An arginine on a surface loop was the most distinctive residue of this site on Ribonuclease VapC from Actinomycetota. The starting design, a 68-residue minibinder with three helices, met it with side chains from the first two.

Target sequence: MTIPLLDVNVLVALAWPNHVHHVAASRWFSDHHEQGWATCPLTESGFIRVSTNHRITPDARSVDEAASMLAAYRQVVGHTFWTDDVSLAMLSAPLRGAILGHRQVTDAHLIVLAQRHRGTLATFDAEAGRLAERLGADAAVITSG

Starting binder: MKKKEKLYYILAGAIYRTLEESEGEDIEEIEEELVEVIEDIAISSEEVKELMKLLKEFFKIYKKYKKQ

This is the structural model for those sequences.
């Protein structure tokens, strides 16, 4: 079985009970996490950044609270932390051409990182799934709703 | 509340808080800051597109009323 790397949005949806997509994220995580699941520096930093953004919600956490919450999730069975030595600059020119705009840069990075670890990017975004296909990789696209 | 309505409610709150905190900034800077917030609210490219449409429509109206 391939290990899913959870993107930032999946982590946030899972961790925030009031998140619009919490139920979908929780159901998916419950079904999959025991076989293994991953975070990496980019997804962990992104989780803290989004969780502390008071413009999204007046109930935004402090950095300390968000980091403590993340530390608790890292103890959930199946967790692995993947180090990051990927550079999109090292992709071939055809593969770099698969990245269709500035909004896909982080998704492409995470897809390539997950592939290096023989895993998949887990995401709610079908466009990231199509990007993975163009990159010759796979993604776990979570349906919400 | 439907998922779509929750997203719109969250965006409305973000617009309100950003405008309240942005004394002296021009409207284009405020709008750019809200694009970043939309990217944090949305879980997919589809939600980004939907929320961006609402943001652009909001600021078309807002600019009209701010001109006095």
């Amino acid at each position: 079985m391939t290990i899913p790397l959870l993107d930032v949005n999946v982590l946030v949806a899972l961790a925030w009970p009031n998140h619009v997509h919490h139920v979908a994220a929780s159901r998916w995580f419950s079904d999959h996490h025991e076989q293994g699941w991953a975070t990496c520096p980019l997804t962990e930093s992104g989780f803290i950044r989004v969780s502390t953004n008071h413009r999204i919600t007046p109930d935004a956490r402090s950095v300390d609270e968000a980091a403590s919450m993340l530390a608790a999730y890292r103890q959930v069975v199946g967790h692995t932390f993947w180090t990051d030595d990927v550079s999109l600059a090292m992709l071939s020119a055809p593969l770099r051409g698969a990245i269709l705009g500035h909004r896909q840069v982080t998704d492409a990075h995470l897809i390539v990182l997950a592939q290096r670890h023989r895993g998949t990017l887990a995401t709610f975004d079908a466009e990231a799934g199509r990007l993975a296909e163009r990159l010759g990789a796979d993604a776990a696209v979570i349906t919400s709703g | 509340m439907k998922k779509k309505e929750k997203l719109y409610y969250i965006l409305a709150g973000a617009i309100y808080r950003t405008l309240e905190e942005s004394e002296g900034e021009d409207i284009e800077e405020i709008e750019e800051e809200l694009v970043e917030v939309i990217e944090d609210i949305a879980i997919s490219s589809e939600e980004v597109k939907e929320l961006m449409k609402l943001l652009k429509e909001f600021f078309k109206i807002y600019k009209k009323y701010k001109k006095q």

That arginine was R55. The binder also reached the target's V20 and H21, a patch formed by N9 and F124, the acidic D125 and E127, and the basic R49 and R103. All structures and binding changes here came from computation, not experiment. Each step mutated the working design, meaning the best binder up to that point, and mutations were carried forward only where I say so.

## Step 1: R17H, E39K

The binder's R17 hydrogen-bonded to the backbone of target H54, R55 and I56, while its E39 formed a salt bridge with target R103. My read on R17H with E39K: probably a loss in predicted affinity.

The variant had no reliable bound structure. Histidine was likely too short to replace arginine's hydrogen bonds, and lysine put a positive charge near R103, so either could have hurt.

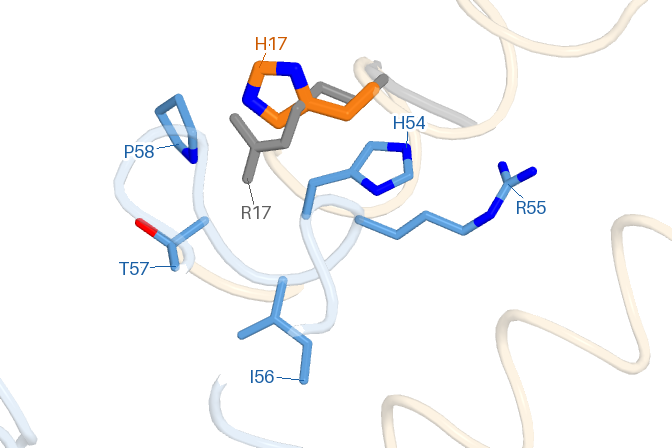
R17H beside target residues H54 to P58, with the old side chain gray, the new one orange and the target's residues blue. In every panel, a dashed line is a polar contact in that particular model; the discussion ignores those that don't recur across predictions.

## Step 2: V37L, I43L, S44E, E47F

Binder V37 rested on target R55, I43 on N9, H21 and F124, and S44 on D125, while E47 hydrogen-bonded to H21. So, this variant versus the working design: it was predicted to bind more weakly.

Its placement was uncertain. A glutamate beside the acidic D125 and a lost hydrogen bond to H21 were both plausible costs.

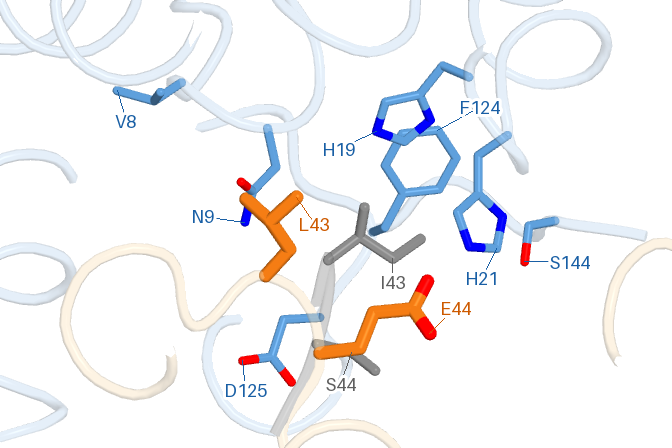
I43L and S44E laid onto the earlier pose, near target N9, H21, F124 and D125.

## Step 3: R17K, V35I

Binder R17 held the backbone of the target's R55 loop, and V35 only grazed target R103. Once R17K and V35I were in the sequence, computed affinity was lower.

No dependable pose emerged. Lysine kept the charge but lacked arginine's branched array of hydrogen-bond donors, which suggested that charge alone was insufficient, though V35I was not ruled out.

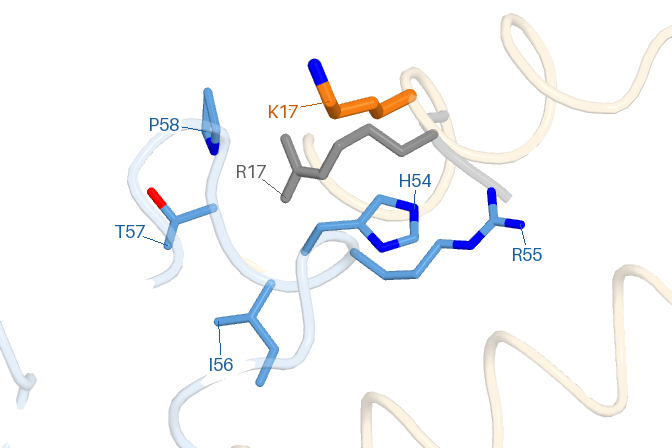
R17K beside target H54, R55 and I56.

## Step 4: A14G, E21R, E39K, S45E

Binder A14 brushed target R55, E21 and E39 paired with target R55 and R103, and S45 hydrogen-bonded to target D125. Seemingly, this variant's modelled affinity was below the working design's.

The model could not place it with confidence. Three of the mutations would have set like charges together, and glycine may have loosened helix 1.

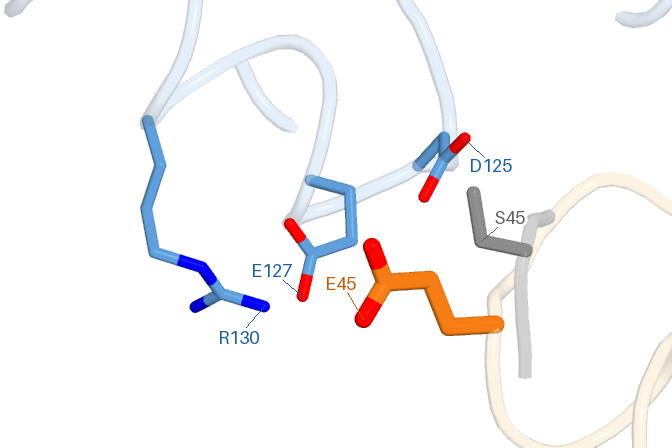
S45E laid onto the earlier pose, near target D125, E127 and R130.

## Step 5: L7M, R17F, I43L

Binder L7 lay against target V20, R17 against the R55 loop, and I43 against N9, H21 and F124. Predicted binding after these mutations was worse than the working design's.

The new contacts could not be trusted. I suspected R17F, since a phenyl ring has no conventional hydrogen-bond donors, but it was not tested alone.

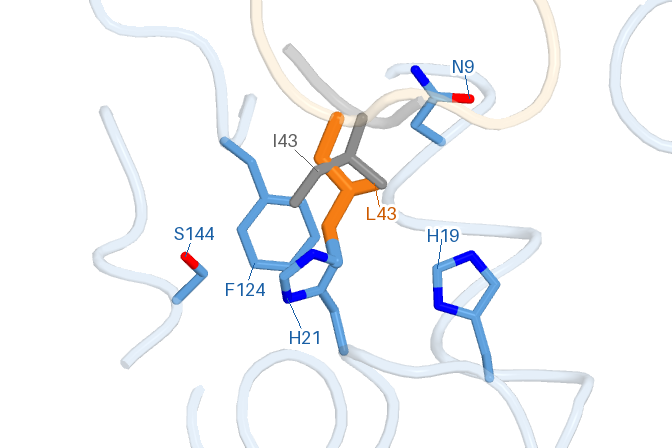
I43L among target N9, H19, H21 and F124.

## Step 6: A14I, I41L

Binder A14 just reached target R55, and I41 sat against target I56. Consider A14I with I41L, which tended to leave predicted binding alone.

L41 still met I56, and I14 skimmed R55 and I56. Nearby packing gains and losses may have cancelled out. Neither mutation was kept.

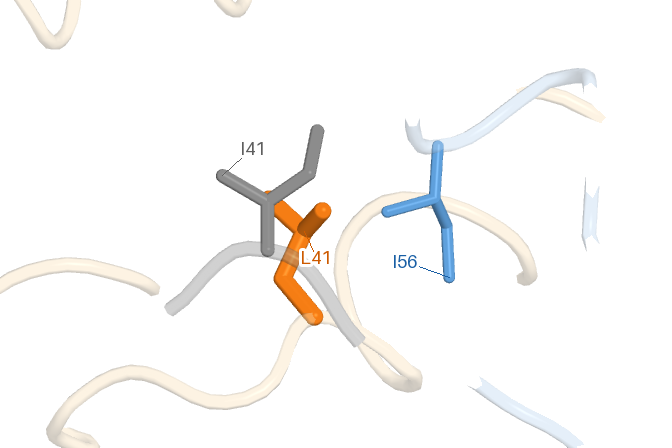
I41L next to target I56.

## Step 7: K6H, V37L, V48F, F59M

Binder K6 touched target V20 and V37 touched target R55, while V48 and F59 had no lasting target contact. My read on these four: probably a large gain in predicted affinity. They entered the working design.

F48 now lay against target R103, plausibly because an aromatic ring suits arginine's flat, charged end. H6 and L37 kept the old partners, M59 stayed off the interface, and binder R17 and E21 gained packing against R55. The credit belonged to the set.

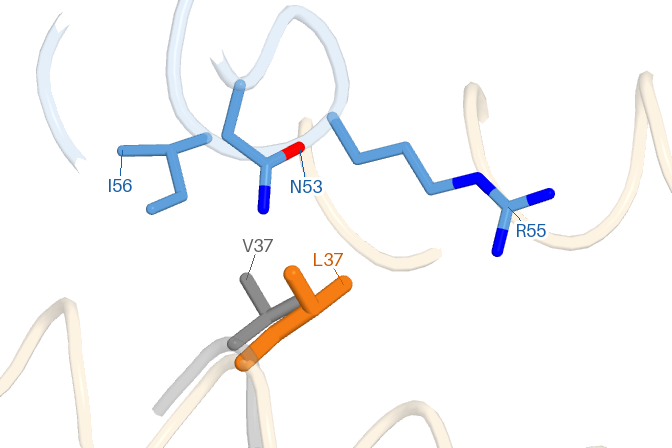
V37L beside target N53, R55 and I56.

## Step 8: A14V, E21Y, I43M

Binder A14 bordered target R55, E21 hydrogen-bonded to H54 and salt-bridged R55, and I43 covered the target's N9 patch. Set against the working design, the variant was predicted to bind far more weakly.

It found no convincing pose. Tyrosine could not preserve the salt bridge, my leading explanation, though the other mutations may have contributed.

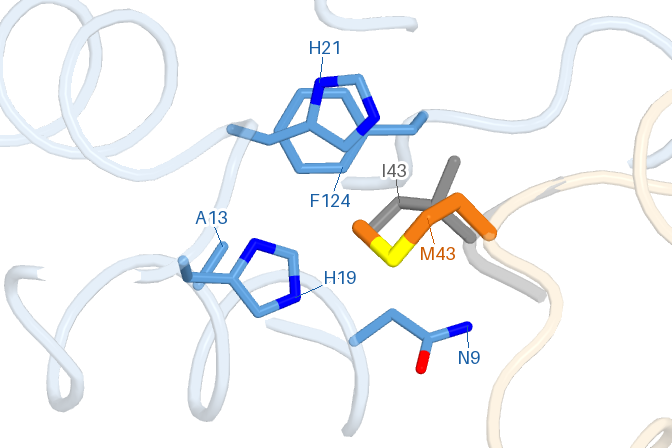
I43M among target N9, H19, H21 and F124.

## Step 9: L37V, I43T, E47V, F48L

Binder L37, I43, E47 and F48 contacted the target's R55, N9 patch, H21 and R103, respectively. With all four replaced, expected affinity was much lower.

The bound geometry was unresolved. Reverting position 37 and removing the ring at 48 may have undone part of step 7, and valine's side chain could not hydrogen-bond to H21.

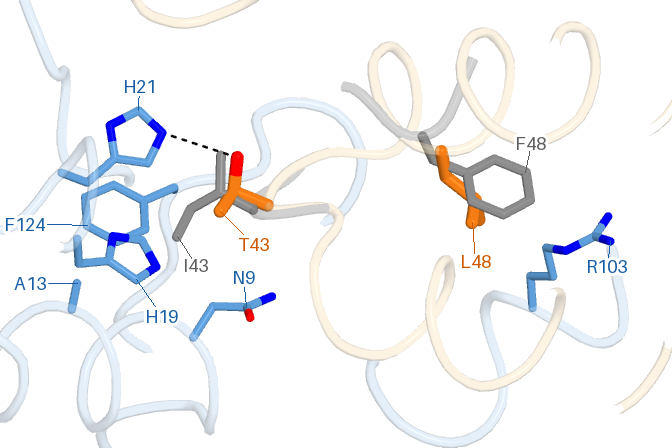
I43T and F48L with target N9, H21, R103 and F124.

## Step 10: R17F, E21Q, I41K

Binder R17 and E21 made polar contacts with the target's R55 loop, and I41 leaned on target I56. The variant's computed affinity appeared far below the working design's.

No trustworthy complex resulted. The mutations probably attacked one loop three ways, removing hydrogen bonds, neutralizing a salt bridge and putting charge against the hydrophobic I56.

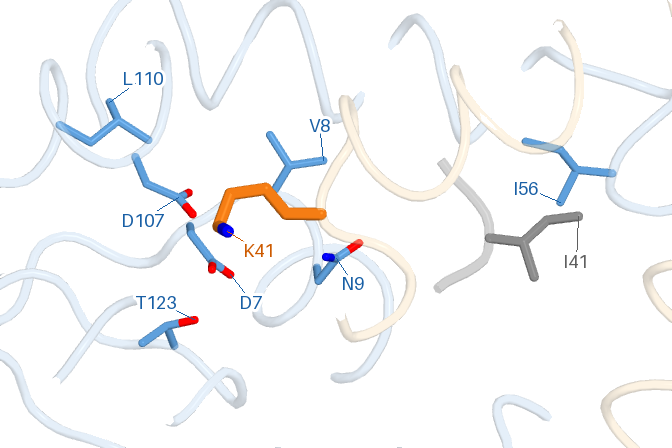
I41K laid onto the earlier pose, near target N9, I56 and D107.

## Step 11: E21Q, E39Q, S44Q, F48W

Binder E21 paired with target R55, S44 touched target D125, and F48 met target R103, which E39 now only grazed. Binding after these mutations was predicted to be far worse.

With no reliable structure, I could only infer that two acids near arginines were missed, or that the larger glutamine at 44 and tryptophan at 48 fitted poorly.

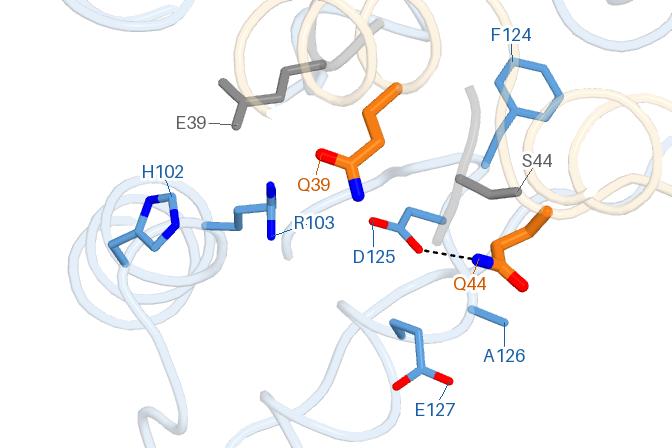
S44Q and E39Q near target R103, F124 and D125.

## Step 12: I43S, K49R

Binder I43 touched target N9, H21 and F124, and binder K49 salt-bridged target E127. Consider I43S with K49R, which tended to improve modelled binding. Both were kept.

S43 retained N9 and F124 but let go of H21, the new arginine maintained the salt bridge, and binder K3 regained target V20. Serine may have suited the binder's loop, or arginine may have paired better with E127.

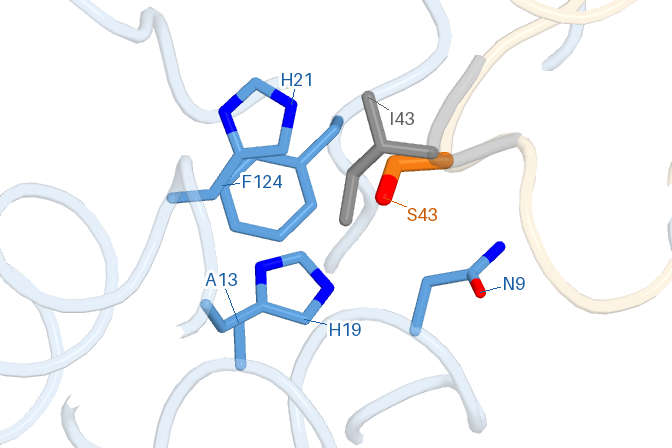
I43S among target N9, H19, H21 and F124.

## Step 13: K2T, K3T, K67G

Of these binder lysines, only K3 consistently touched the target, at V20. My read on replacing all three: probably a gain in computed affinity, and the variant became the working design.

T3 stayed on V20, while binder L7 and E47 gained packing against target V20 and H21. Shedding positive charge may have helped at this arginine-rich site.

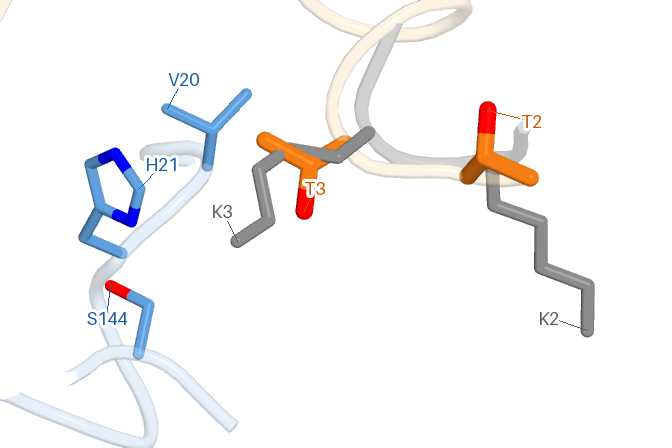
K3T and K2T with target V20 and H21.

## Step 14: I10D, K56D, K60P, K66R

Binder I10 lightly touched target V20 and I56, and the three lysines had no stable target partner. So, this variant versus the working design: it was predicted to bind more tightly, and it was carried forward.

None of the new residues held a target contact, and binder L7 lost V20, so the contacts did not explain the gain. A more negative net charge was one possibility.

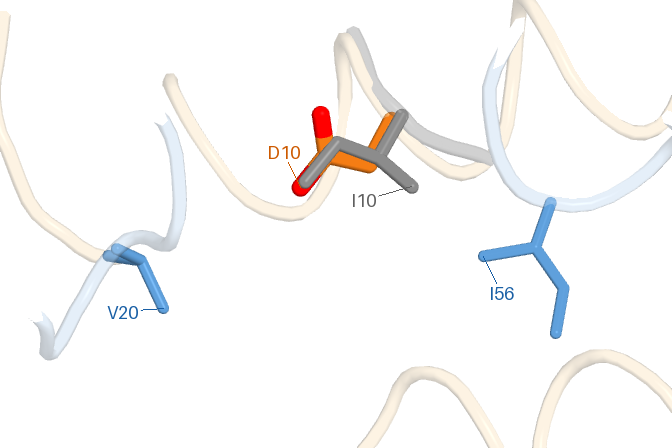
I10D with target V20 and I56.

## Step 15: A14S, L54E

Binder A14 brushed target R55, and L54 made no regular target contact. Once A14S and L54E were in, predicted affinity was far lower.

That happened despite a new hydrogen bond from S14 to the R55 backbone. Glutamate may have disturbed the binder's own packing, or the serine may have cost more to strip of water than its bond repaid.

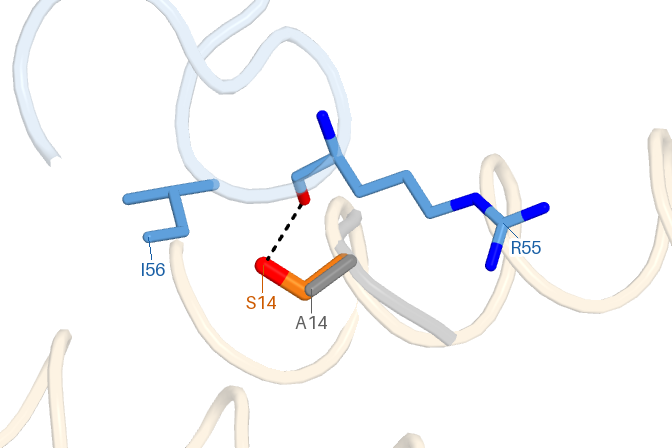
A14S beside target R55 and I56.

## Step 16: R17Y, S22I, L37S, S43D

Binder R17 and L37 held the target's R55 loop, S22 skimmed R55, and S43 touched target N9 and F124. Seemingly, the variant's modelled affinity fell far short of the working design's.

Y17 lay against target R55, T57 and P58 without arginine's backbone hydrogen bonds. S37 lost I56, I22 made no steady contact, and binder E21 lost its bond to target H54. D43 gave up F124 but hydrogen-bonded to target N9 and H19, apparently too little compensation.

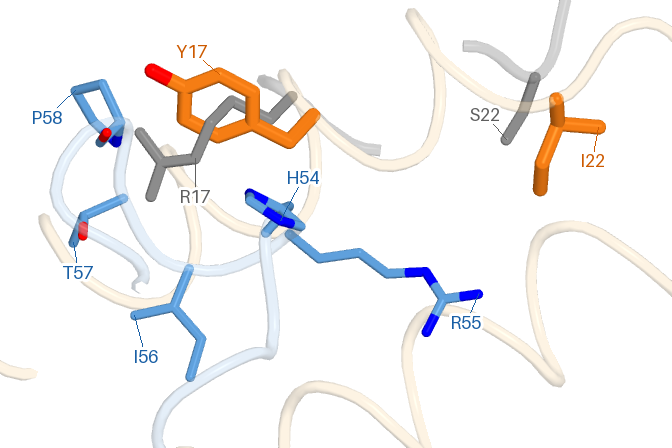
R17Y and S22I with target residues H54 to P58.

## Step 17: Y9R, A14S

Binder Y9 had no persistent target contact, and A14 sat at the edge of target R55. Predicted binding after Y9R and A14S was worse than the working design's.

S14 hydrogen-bonded to the backbone of target R55 and I56, while R9 found no partner. Serine had now appeared in two losses, never alone, so the added positive charge or lost tyrosine could also have been responsible.

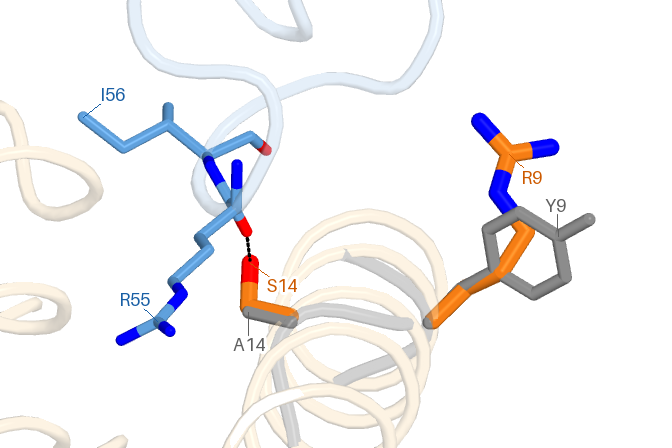
A14S and Y9R with target R55 and I56.

## Step 18: E25K, I27A

Neither E25 nor I27 of the binder regularly touched the target. Consider E25K with I27A, which tended to leave computed binding unchanged. They were not kept.

A27 stayed off the interface, and K25 came near the similarly charged target R55. A flexible lysine on a loop may have been screened by water.

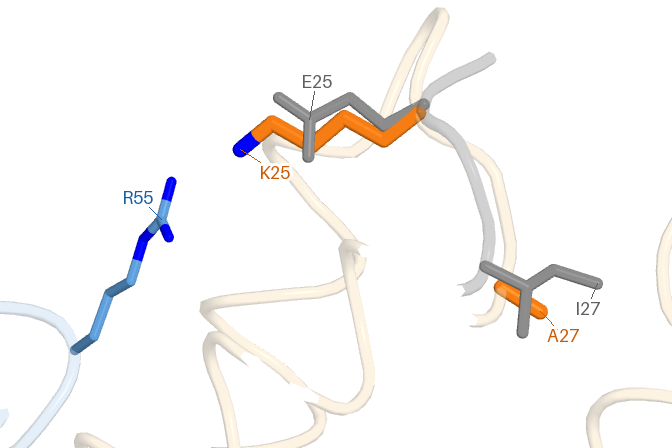
E25K and I27A with target R55.

## What the target wanted

The best design came from step 14 and combined the mutations of steps 7, 12, 13 and 14. Its interface was confidently modelled, and its predicted binding was far better than the starting binder's.

Final binder: MTTKEHLYYDLAGAIYRTLEESEGEDIEEIEEELVELIEDIASSSEEFRELMKLLDEFMPIYKKYRGQ

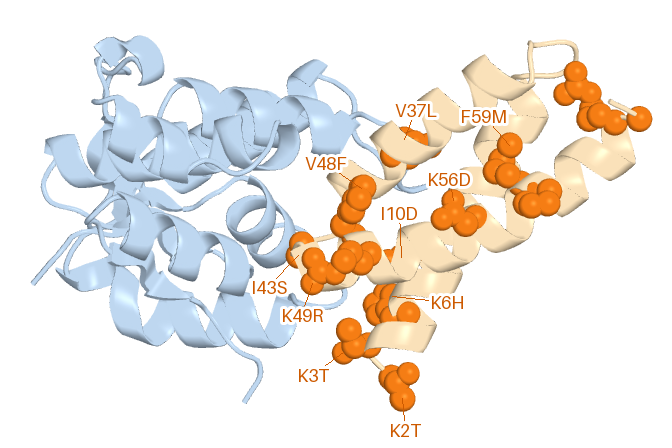
The final complex, with the target pale blue, the binder pale orange and side chains that differ from the start as orange spheres.

The predictions favored surrounding the target's R55 loop with an arginine at binder position 17 for backbone hydrogen bonds, acids at 21 and 33 for salt bridges, and threonine at 18 and leucine at 37 for packing. Elsewhere, they favored acids at 39 and 40 facing target R103 and R49, and phenylalanine at 48 against R103. Binder serines 43 to 45 fitted along target N9, F124 and D125, with arginine at 49 reaching E127. Binder T3, H6 and E47 covered target V20 and H21. Several of these positions were never varied, and no mutation was tested alone.

The predictions went against every variant that replaced binder R17 or E21, and against those that put glutamate beside target D125 or lysine at 39 or 41. They leaned toward fewer surface lysines, and gave no assurance that an extra hydrogen bond, such as serine's at 14, would improve a design.